The target is a bacterial carboxymuconolactone decarboxylase-like domain-containing protein.

Target sequence: MTPRLNDPHKAAPAVIKAMVGVETALRDCGLEHSLLELVKLRASQINGCAFCIHMHTTDMRKNGEPEMRLYMLDAWRESSLYTPRERAALAWTEALTRLSDTHAPDADYELVKAEFTEAEQVNLTLAIGAINVWNRLQVGFRVAHPVDNARDAA

Starting minibinder sequence: SPETEKQRASRRRGIRLFLEFMEANQRLAYLLQDASQGGSKEEAERAVQEVKRAAQAYMDHLKRD

A model of the two together, with the target as the first chain:
Amino acid sequence: MTPRLNDPHKAAPAVIKAMVGVETALRDCGLEHSLLELVKLRASQINGCAFCIHMHTTDMRKNGEPEMRLYMLDAWRESSLYTPRERAALAWTEALTRLSDTHAPDADYELVKAEFTEAEQVNLTLAIGAINVWNRLQVGFRVAHPVDNARDAA
Amino acid sequence: SPETEKQRASRRRGIRLFLEFMEANQRLAYLLQDASQGGSKEEAERAVQEVKRAAQAYMDHLKRD
Repeated sequence: MTPRLNDPHKAAPAVIKAMVGVETALRDCGLEHSLLELVKLRASQINGCAFCIHMHTTDMRKNGEPEMRLYMLDAWRESSLYTPRERAALAWTEALTRLSDTHAPDADYELVKAEFTEAEQVNLTLAIGAINVWNRLQVGFRVAHPVDNARDAA
Repeated sequence: SPETEKQRASRRRGIRLFLEFMEANQRLAYLLQDASQGGSKEEAERAVQEVKRAAQAYMDHLKRD
């Protein structure tokens, strides 16, 4: 795969700096980090962002996330590995990532409302928006995921 | 025209620095969550310094010609 730009982030440093600030604010917003990582990984799966999937799964594993929760995420509706709060966040992630198809249905919002305070709902929604922005940058400019072994170098 | 080795090296550096920042940021988030449940404050403080260092290195790369 050939990247469309040599270094897209470097082409727009002021706007990228602002996005880094969004990540910092989301880190500190009070939502559980493990929940936010599930949100980021799920959106990245839906958008087909290999760079983002590689980054988030690598970091989740380093921080002790059970691997089965990573493998089962595409099928989370069929799995008992996710709490009601995580399931509400995952449904909302799918609704807002496929927004033009779903239009954020009331049923998904009722799950969010049941599990999250007003501030948490807004922060969750902003986290979903932020990962979608990163996905679009990486996929749109065809940024290759890091090489972990010789197979990727071929 | 084909990508030069200088261009490849710059792209690899940019990717590495971005990943180092994001990893440091995520590690700090996990350590803060751990600290609220009895985890090490010393590890969290070291992680804050790592995030600062990684963020600066990444920002410097973005400004380089």

Every structure here is a prediction, and every binding outcome is inferred from those structures rather than measured.

## Design 1: A29W

A29W lowers predicted affinity relative to the starting design. A29, in the binder's first helix, rests against target H33. With tryptophan there, the binder can no longer be placed reliably, which suggests that the large ring does not fit. The starting design remains the current lead.

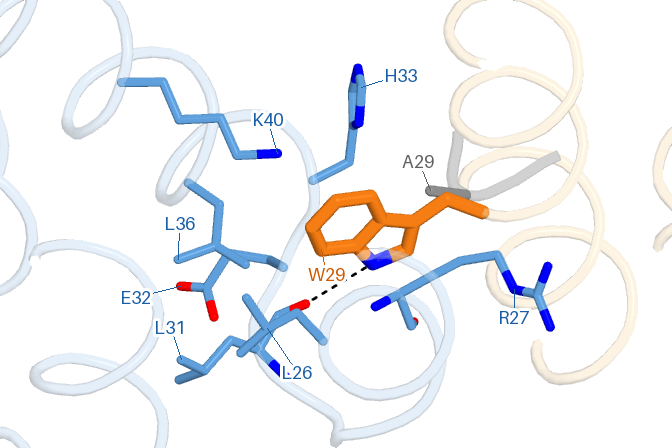
A29W near target R27, H33 and L36, with the old side chain in gray, the new one in orange and target residues in blue. Only one of the repeated predictions is pictured each time, with dashes for its possible hydrogen bonds; only those that persist from model to model count as bonds in the text.

## Design 2: E3W

With E3W, predicted affinity rises. In the binder's N-terminal loop, glutamate only grazes target N6, whereas tryptophan lies against both L5 and N6. Binder P2 also meets target T2, and binder Q7 gains a backbone hydrogen bond to N6. The broad ring probably helps anchor this end, although some packing on target V20 and D59 is lost. This becomes the current lead.

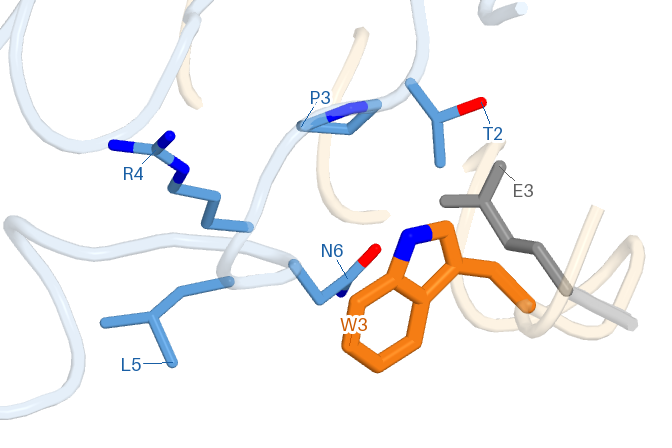
E3W beside the target stretch from T2 to N6.

## Design 3: A29G

Predicted affinity is higher with A29G. Alanine sits against target R27 and H33, while glycine hardly reaches them. Nearby contacts shift, with binder Q26 gaining a hydrogen bond to target H56 and packing against D59. Glycine usually costs helix stability, but losing the methyl group may let this helix seat better. The edit is kept.

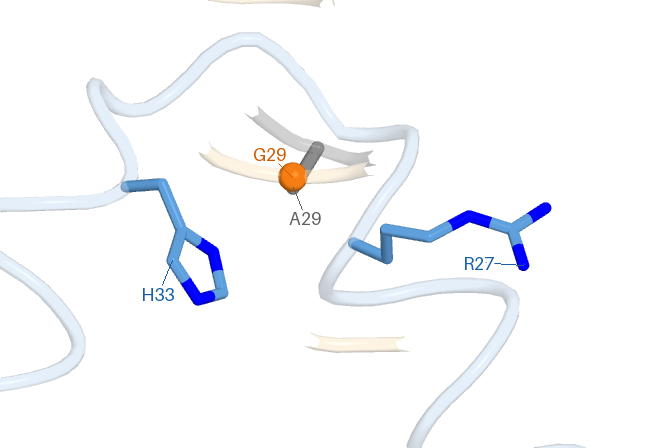
A29G with target R27 and H33.

## Design 4: Q26S

Q26S raises predicted affinity. In the first helix, glutamine lies against target E37 and D59 and hydrogen-bonds to H56. Serine keeps the D59 contact and bonds to target H33 and E37 instead. A short side chain whose hydroxyl can both donate and accept hydrogen bonds seems well suited to this polar patch. S26 joins the current lead.

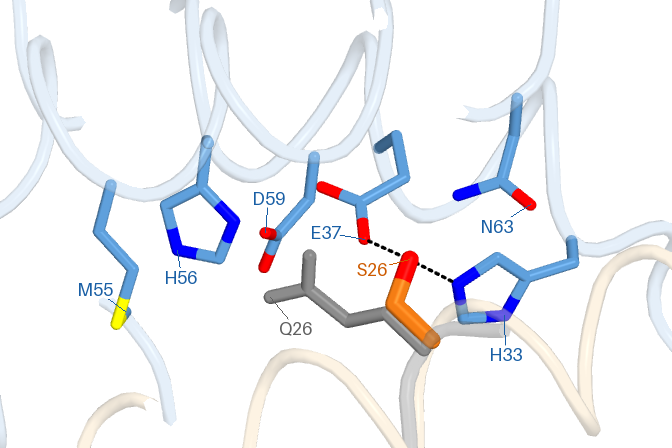
Q26S among target H33, E37, H56 and D59.

## Design 5: L32Q

L32Q leaves predicted affinity about the same. Leucine, late in the first helix, only brushes target R27 and D28, while glutamine forms a hydrogen bond to D28. That bond may do little more than replace the ones both groups would make with water. The current lead keeps its leucine.

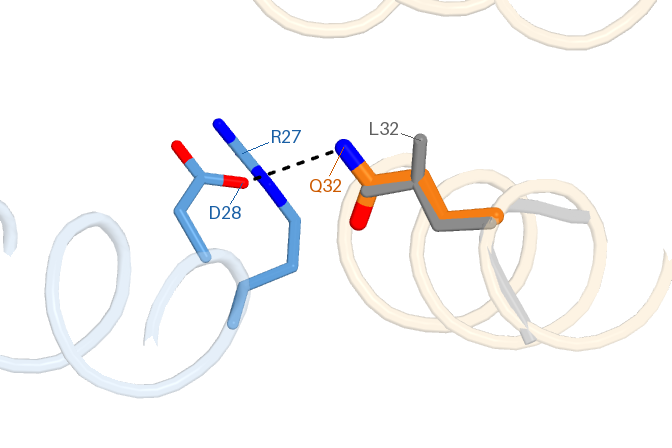
L32Q next to target R27 and D28.

## Design 6: L28A/L32Q/R64E

Predicted affinity rises with L28A/L32Q/R64E. Alanine at binder position 28 gives up most of leucine's contact with target R27, and binder Q32 hydrogen-bonds to both R27 and D28. In the binder's C-terminal loop, E64 keeps the backbone hydrogen bond that arginine makes to target K10.

Trimming the leucine may free R27 to meet the glutamine, and a negative charge may be more welcome near K10. L32Q alone makes no clear difference, but the credit cannot be divided further. All three edits carry forward.

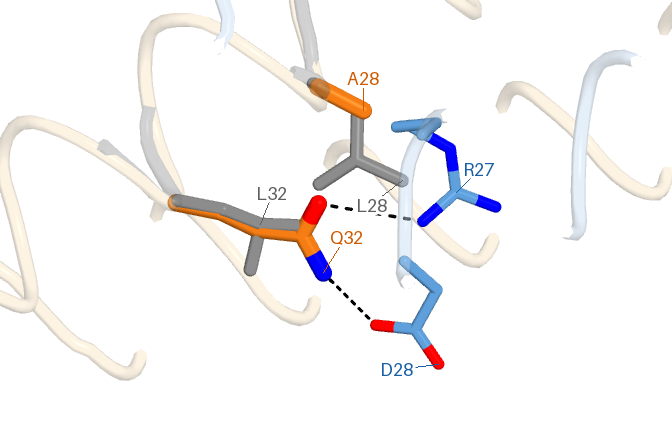
L28A and L32Q with target R27 and D28.

## Design 7: H61G

With H61G, predicted affinity is essentially unchanged. This histidine in the second helix has only glancing contact with target D7 and K10, and glycine retains a faint touch on K10. The ring apparently contributes little to the interface. The current lead stays as it is.

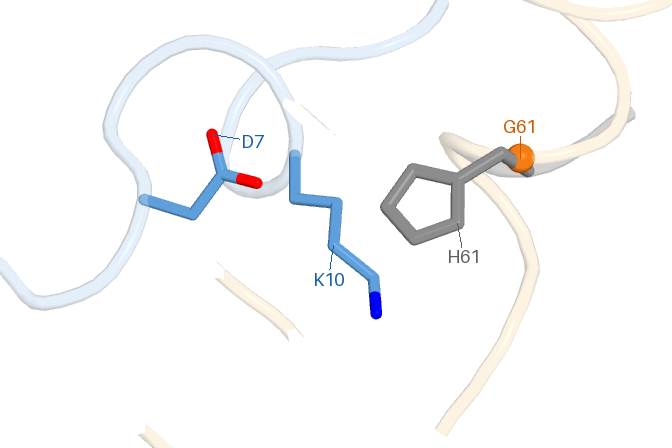
H61G near target D7 and K10.

## Design 8: L19E/M22R/Y58W

Predicted affinity falls with L19E/M22R/Y58W. Binder L19 covers target F51, M55 and P146, but glutamate reaches only P146. Arginine at 22 keeps methionine's contact with target M55, loses the one with target E23 and brings a positive charge close to target K40. On the second helix, tryptophan at 58 trades tyrosine's hydrogen bond to target H9 for packing against H9 and I16.

Putting charges on a hydrophobic patch is a plausible cause, though no edit is tested alone. None is kept.

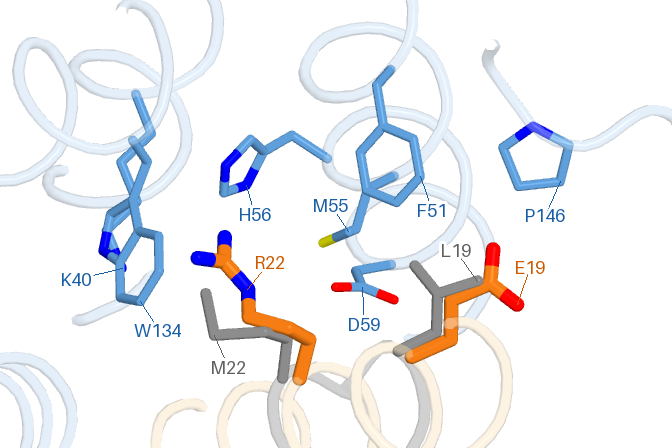
L19E and M22R around target K40, F51, M55 and P146.

## Design 9: R16K

R16K makes no real difference to predicted affinity. The first-helix arginine just reaches target A153, and lysine has no consistent partner. Exchanging one positive residue for another at the margin probably disturbs very little, and the current lead keeps R16.

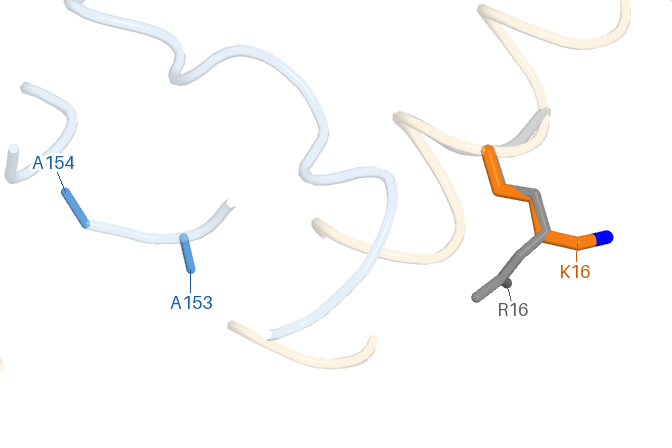
R16K near target A153 and A154.

## Design 10: F18L

Predicted affinity holds steady with F18L. Phenylalanine, midway along the first helix, nestles among target H9, F51, M55 and W134, while leucine contacts only F51. Binder M22 picks up W134, which may offset the loss. A smaller hydrophobic residue seems tolerable here, but F18 stays in the current lead.

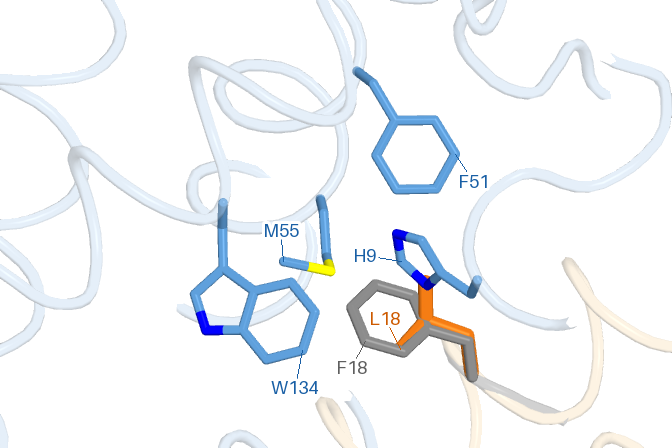
F18L among target H9, F51, M55 and W134.

## Design 11: W3F

W3F gives about the same predicted affinity as the current lead. Phenylalanine preserves tryptophan's contacts with target L5 and N6 and adds T2 and P3. Either aromatic ring appears able to cover this target loop, and the extra contacts bring no clear benefit. W3 is retained.

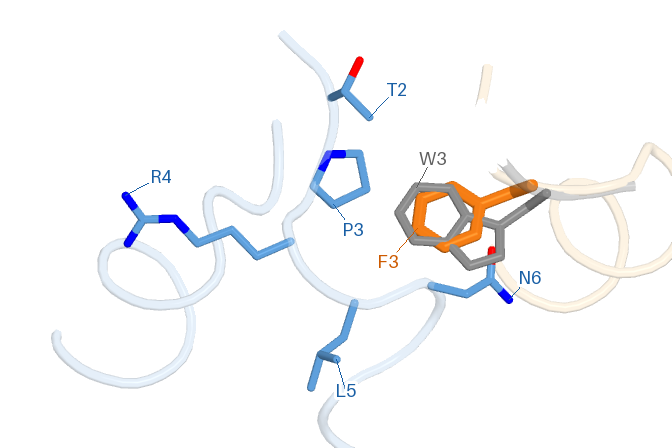
W3F alongside target T2, P3, L5 and N6.

## Design 12: R11E/I15D/N25Q

Predicted affinity is lower with R11E/I15D/N25Q, all in the first helix. Glutamate at 11 keeps arginine's contact with target N6 but loses P3. Isoleucine at 15 rests on target F51, which aspartate only skims. Glutamine at 25 still hydrogen-bonds to target R27, but exchanges asparagine's bond to the backbone of target E23 for one to T24.

A carboxylate beside hydrophobic F51 looks costly, though the three effects cannot be separated. The edits are dropped.

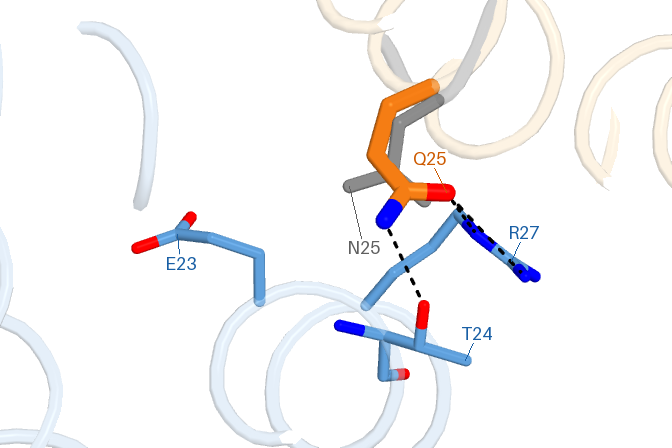
N25Q with target E23, T24 and R27.

## Design 13: R11M

After R11M, predicted affinity stays roughly level. Arginine lies along target P3 and N6, and methionine along N6 and D7. Both have long, flexible side chains, so the result suggests that this contact does not need a positive charge. The current lead is unchanged.

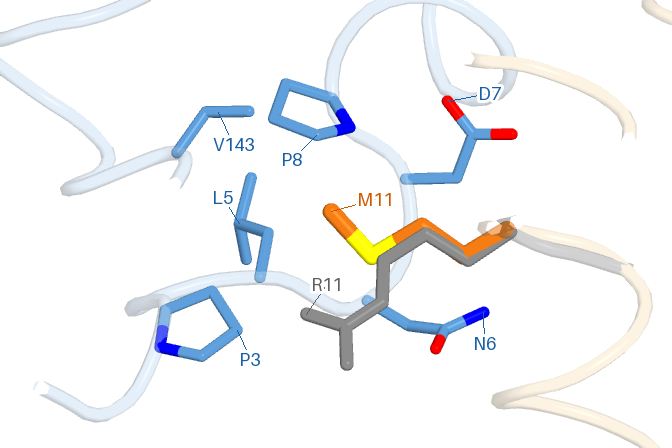
R11M beside target P3, N6 and D7.

## Design 14: G29I

G29I lowers predicted affinity. Where glycine scarcely meets target R27 and H33, isoleucine presses against both and reaches L36. However, binder Y30 loses its packing on target S34 and E37, and binder E23 loses its packing on target D59. The branched side chain may prop the helix away from the surface, consistent with glycine outperforming alanine and alanine outperforming tryptophan. G29 stays.

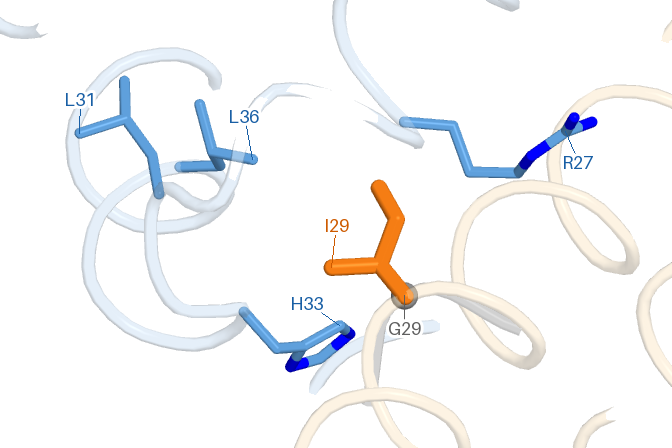
G29I with target R27, L31, H33 and L36.

## Design 15: A28D

With A28D, predicted affinity falls sharply. Alanine makes only light contact with target R27, so aspartate might seem to offer a salt bridge. Yet the variant has no trustworthy bound arrangement, leaving no new contacts to explain the result. Repulsion from neighboring target D28 and aspartate's poor fit in helices are both possibilities. The current lead keeps A28.

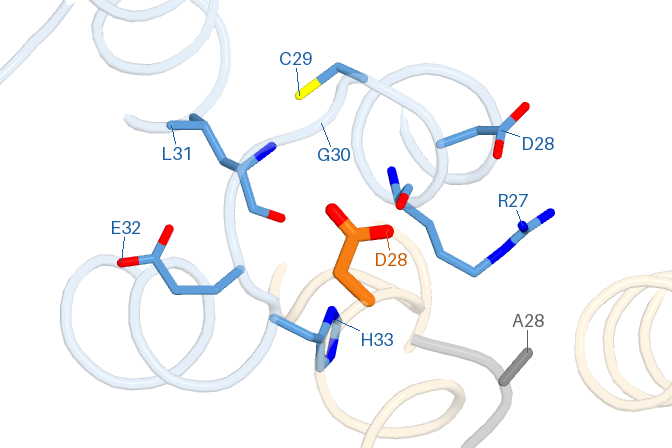
A28D laid onto the earlier design's pose, near target R27, D28 and H33.

## Design 16: S26N/Q33K/E64M

Predicted affinity is far lower with S26N/Q33K/E64M. In the current lead, S26 hydrogen-bonds to target H33 and E37, binder Q33 bonds to target S34 and the backbone of H33 and S34, and binder E64 has its backbone bond to target K10.

The variant's placement is too uncertain to read contacts from. Asparagine may crowd the serine's site, and lysine's side chain cannot accept hydrogen bonds as glutamine's can, but neither explanation is tested separately. None of the edits is kept.

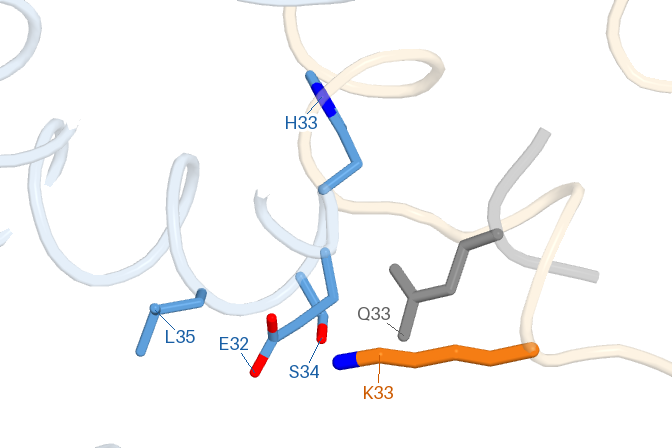
Q33K laid onto the earlier design's pose, beside target E32, H33, S34 and L35.

## Design 17: M22Y/G29E/Y30K

M22Y/G29E/Y30K brings a large fall in predicted affinity. Tyrosine at 22 keeps methionine's contact with target M55 and adds hydrogen bonds to E37, K40 and H56. Glutamate at 29 bonds to target H33, which glycine hardly touches. However, lysine at 30 gives up all of tyrosine's packing against target H33, S34, E37 and N63, and binder F18 loses target H9 and F51.

The new bonds apparently cannot make up for lost packing or added bulk at 29, though no single edit can be blamed. The current lead stands.

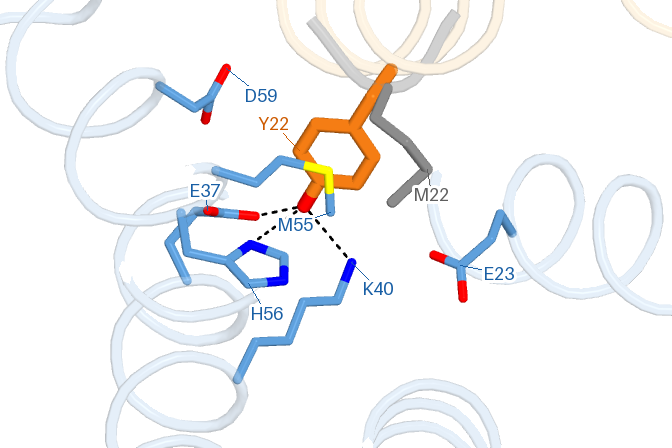
M22Y among target E37, K40, M55, H56 and D59.

## Design 18: I15F/N25D/S26E

Predicted affinity falls steeply with I15F/N25D/S26E. Phenylalanine at 15 keeps isoleucine's contact with target F51 and adds H9 and V143. Aspartate at 25 forms a salt bridge with target R27, but puts a negative charge near target E23, whose backbone asparagine bonds to. Glutamate at 26 loses serine's hydrogen bond to target E37 and sits close to the carboxylates of both E37 and D59.

Charge repulsion is a likely reason, although the edits are only seen together. They are not carried forward.

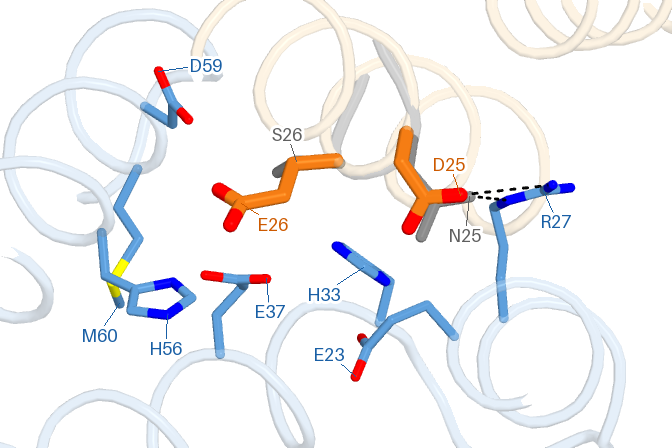
N25D and S26E near target E23, R27, E37 and D59.

## Design 19: D65E

D65E leaves predicted affinity much as it is. The binder's C-terminal aspartate only brushes target K10, and glutamate finds no lasting contact. With the charge preserved at a peripheral site, there is probably little to gain or lose. The current lead keeps D65.

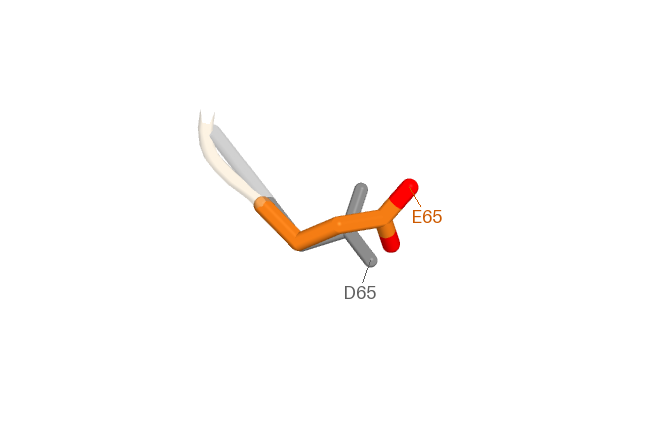
D65E, with no target residue close enough to be drawn.

## The best design

Design 6 is the best overall, with far higher predicted affinity than the start. It carries E3W/Q26S/L28A/A29G/L32Q/R64E.

Final sequence: SPWTEKQRASRRRGIRLFLEFMEANSRAGYLQQDASQGGSKEEAERAVQEVKRAAQAYMDHLKED

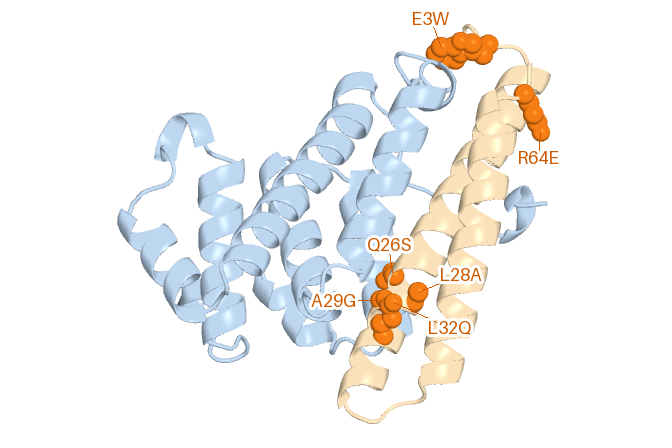
The whole final complex, with the target in pale blue, the binder in pale orange and side chains that differ from the start as orange spheres.

## What this target wants from a binder

The predictions favor a first helix that presents a hydrophobic stretch followed by a more polar one. Binder I15, F18, L19 and M22 cover the patch around target F51, M55 and W134. Leucine is tolerated at 18, but combinations that put charges at 15, 19 or 22 have lower predicted affinity.

Farther along, small residues are favored: serine at 26, to hydrogen-bond with target H33 and E37, and glycine at 29, where every design with a larger residue does worse than its glycine counterpart or the lead it comes from. Around them, the neutral amides of binder N25 and Q32 bond to target R27, binder Q33 bonds to target S34, and binder Y30 supplies aromatic packing. Alanine works at 28, while aspartate should be avoided. Acids at 25 and 26 also look risky beside target E23, E37 and D59.

At the edges, the predictions favor tryptophan or phenylalanine at binder position 3, against target L5 and N6. Binder Y58, M59 and L62 add support from the second helix, though none is tested alone, and positions 11, 16, 61 and 65 tolerate the substitutions tried. Extra contacts do not by themselves raise predicted affinity, so the edits to avoid are those that gain them by crowding the first helix, giving up its packing or bringing like charges together.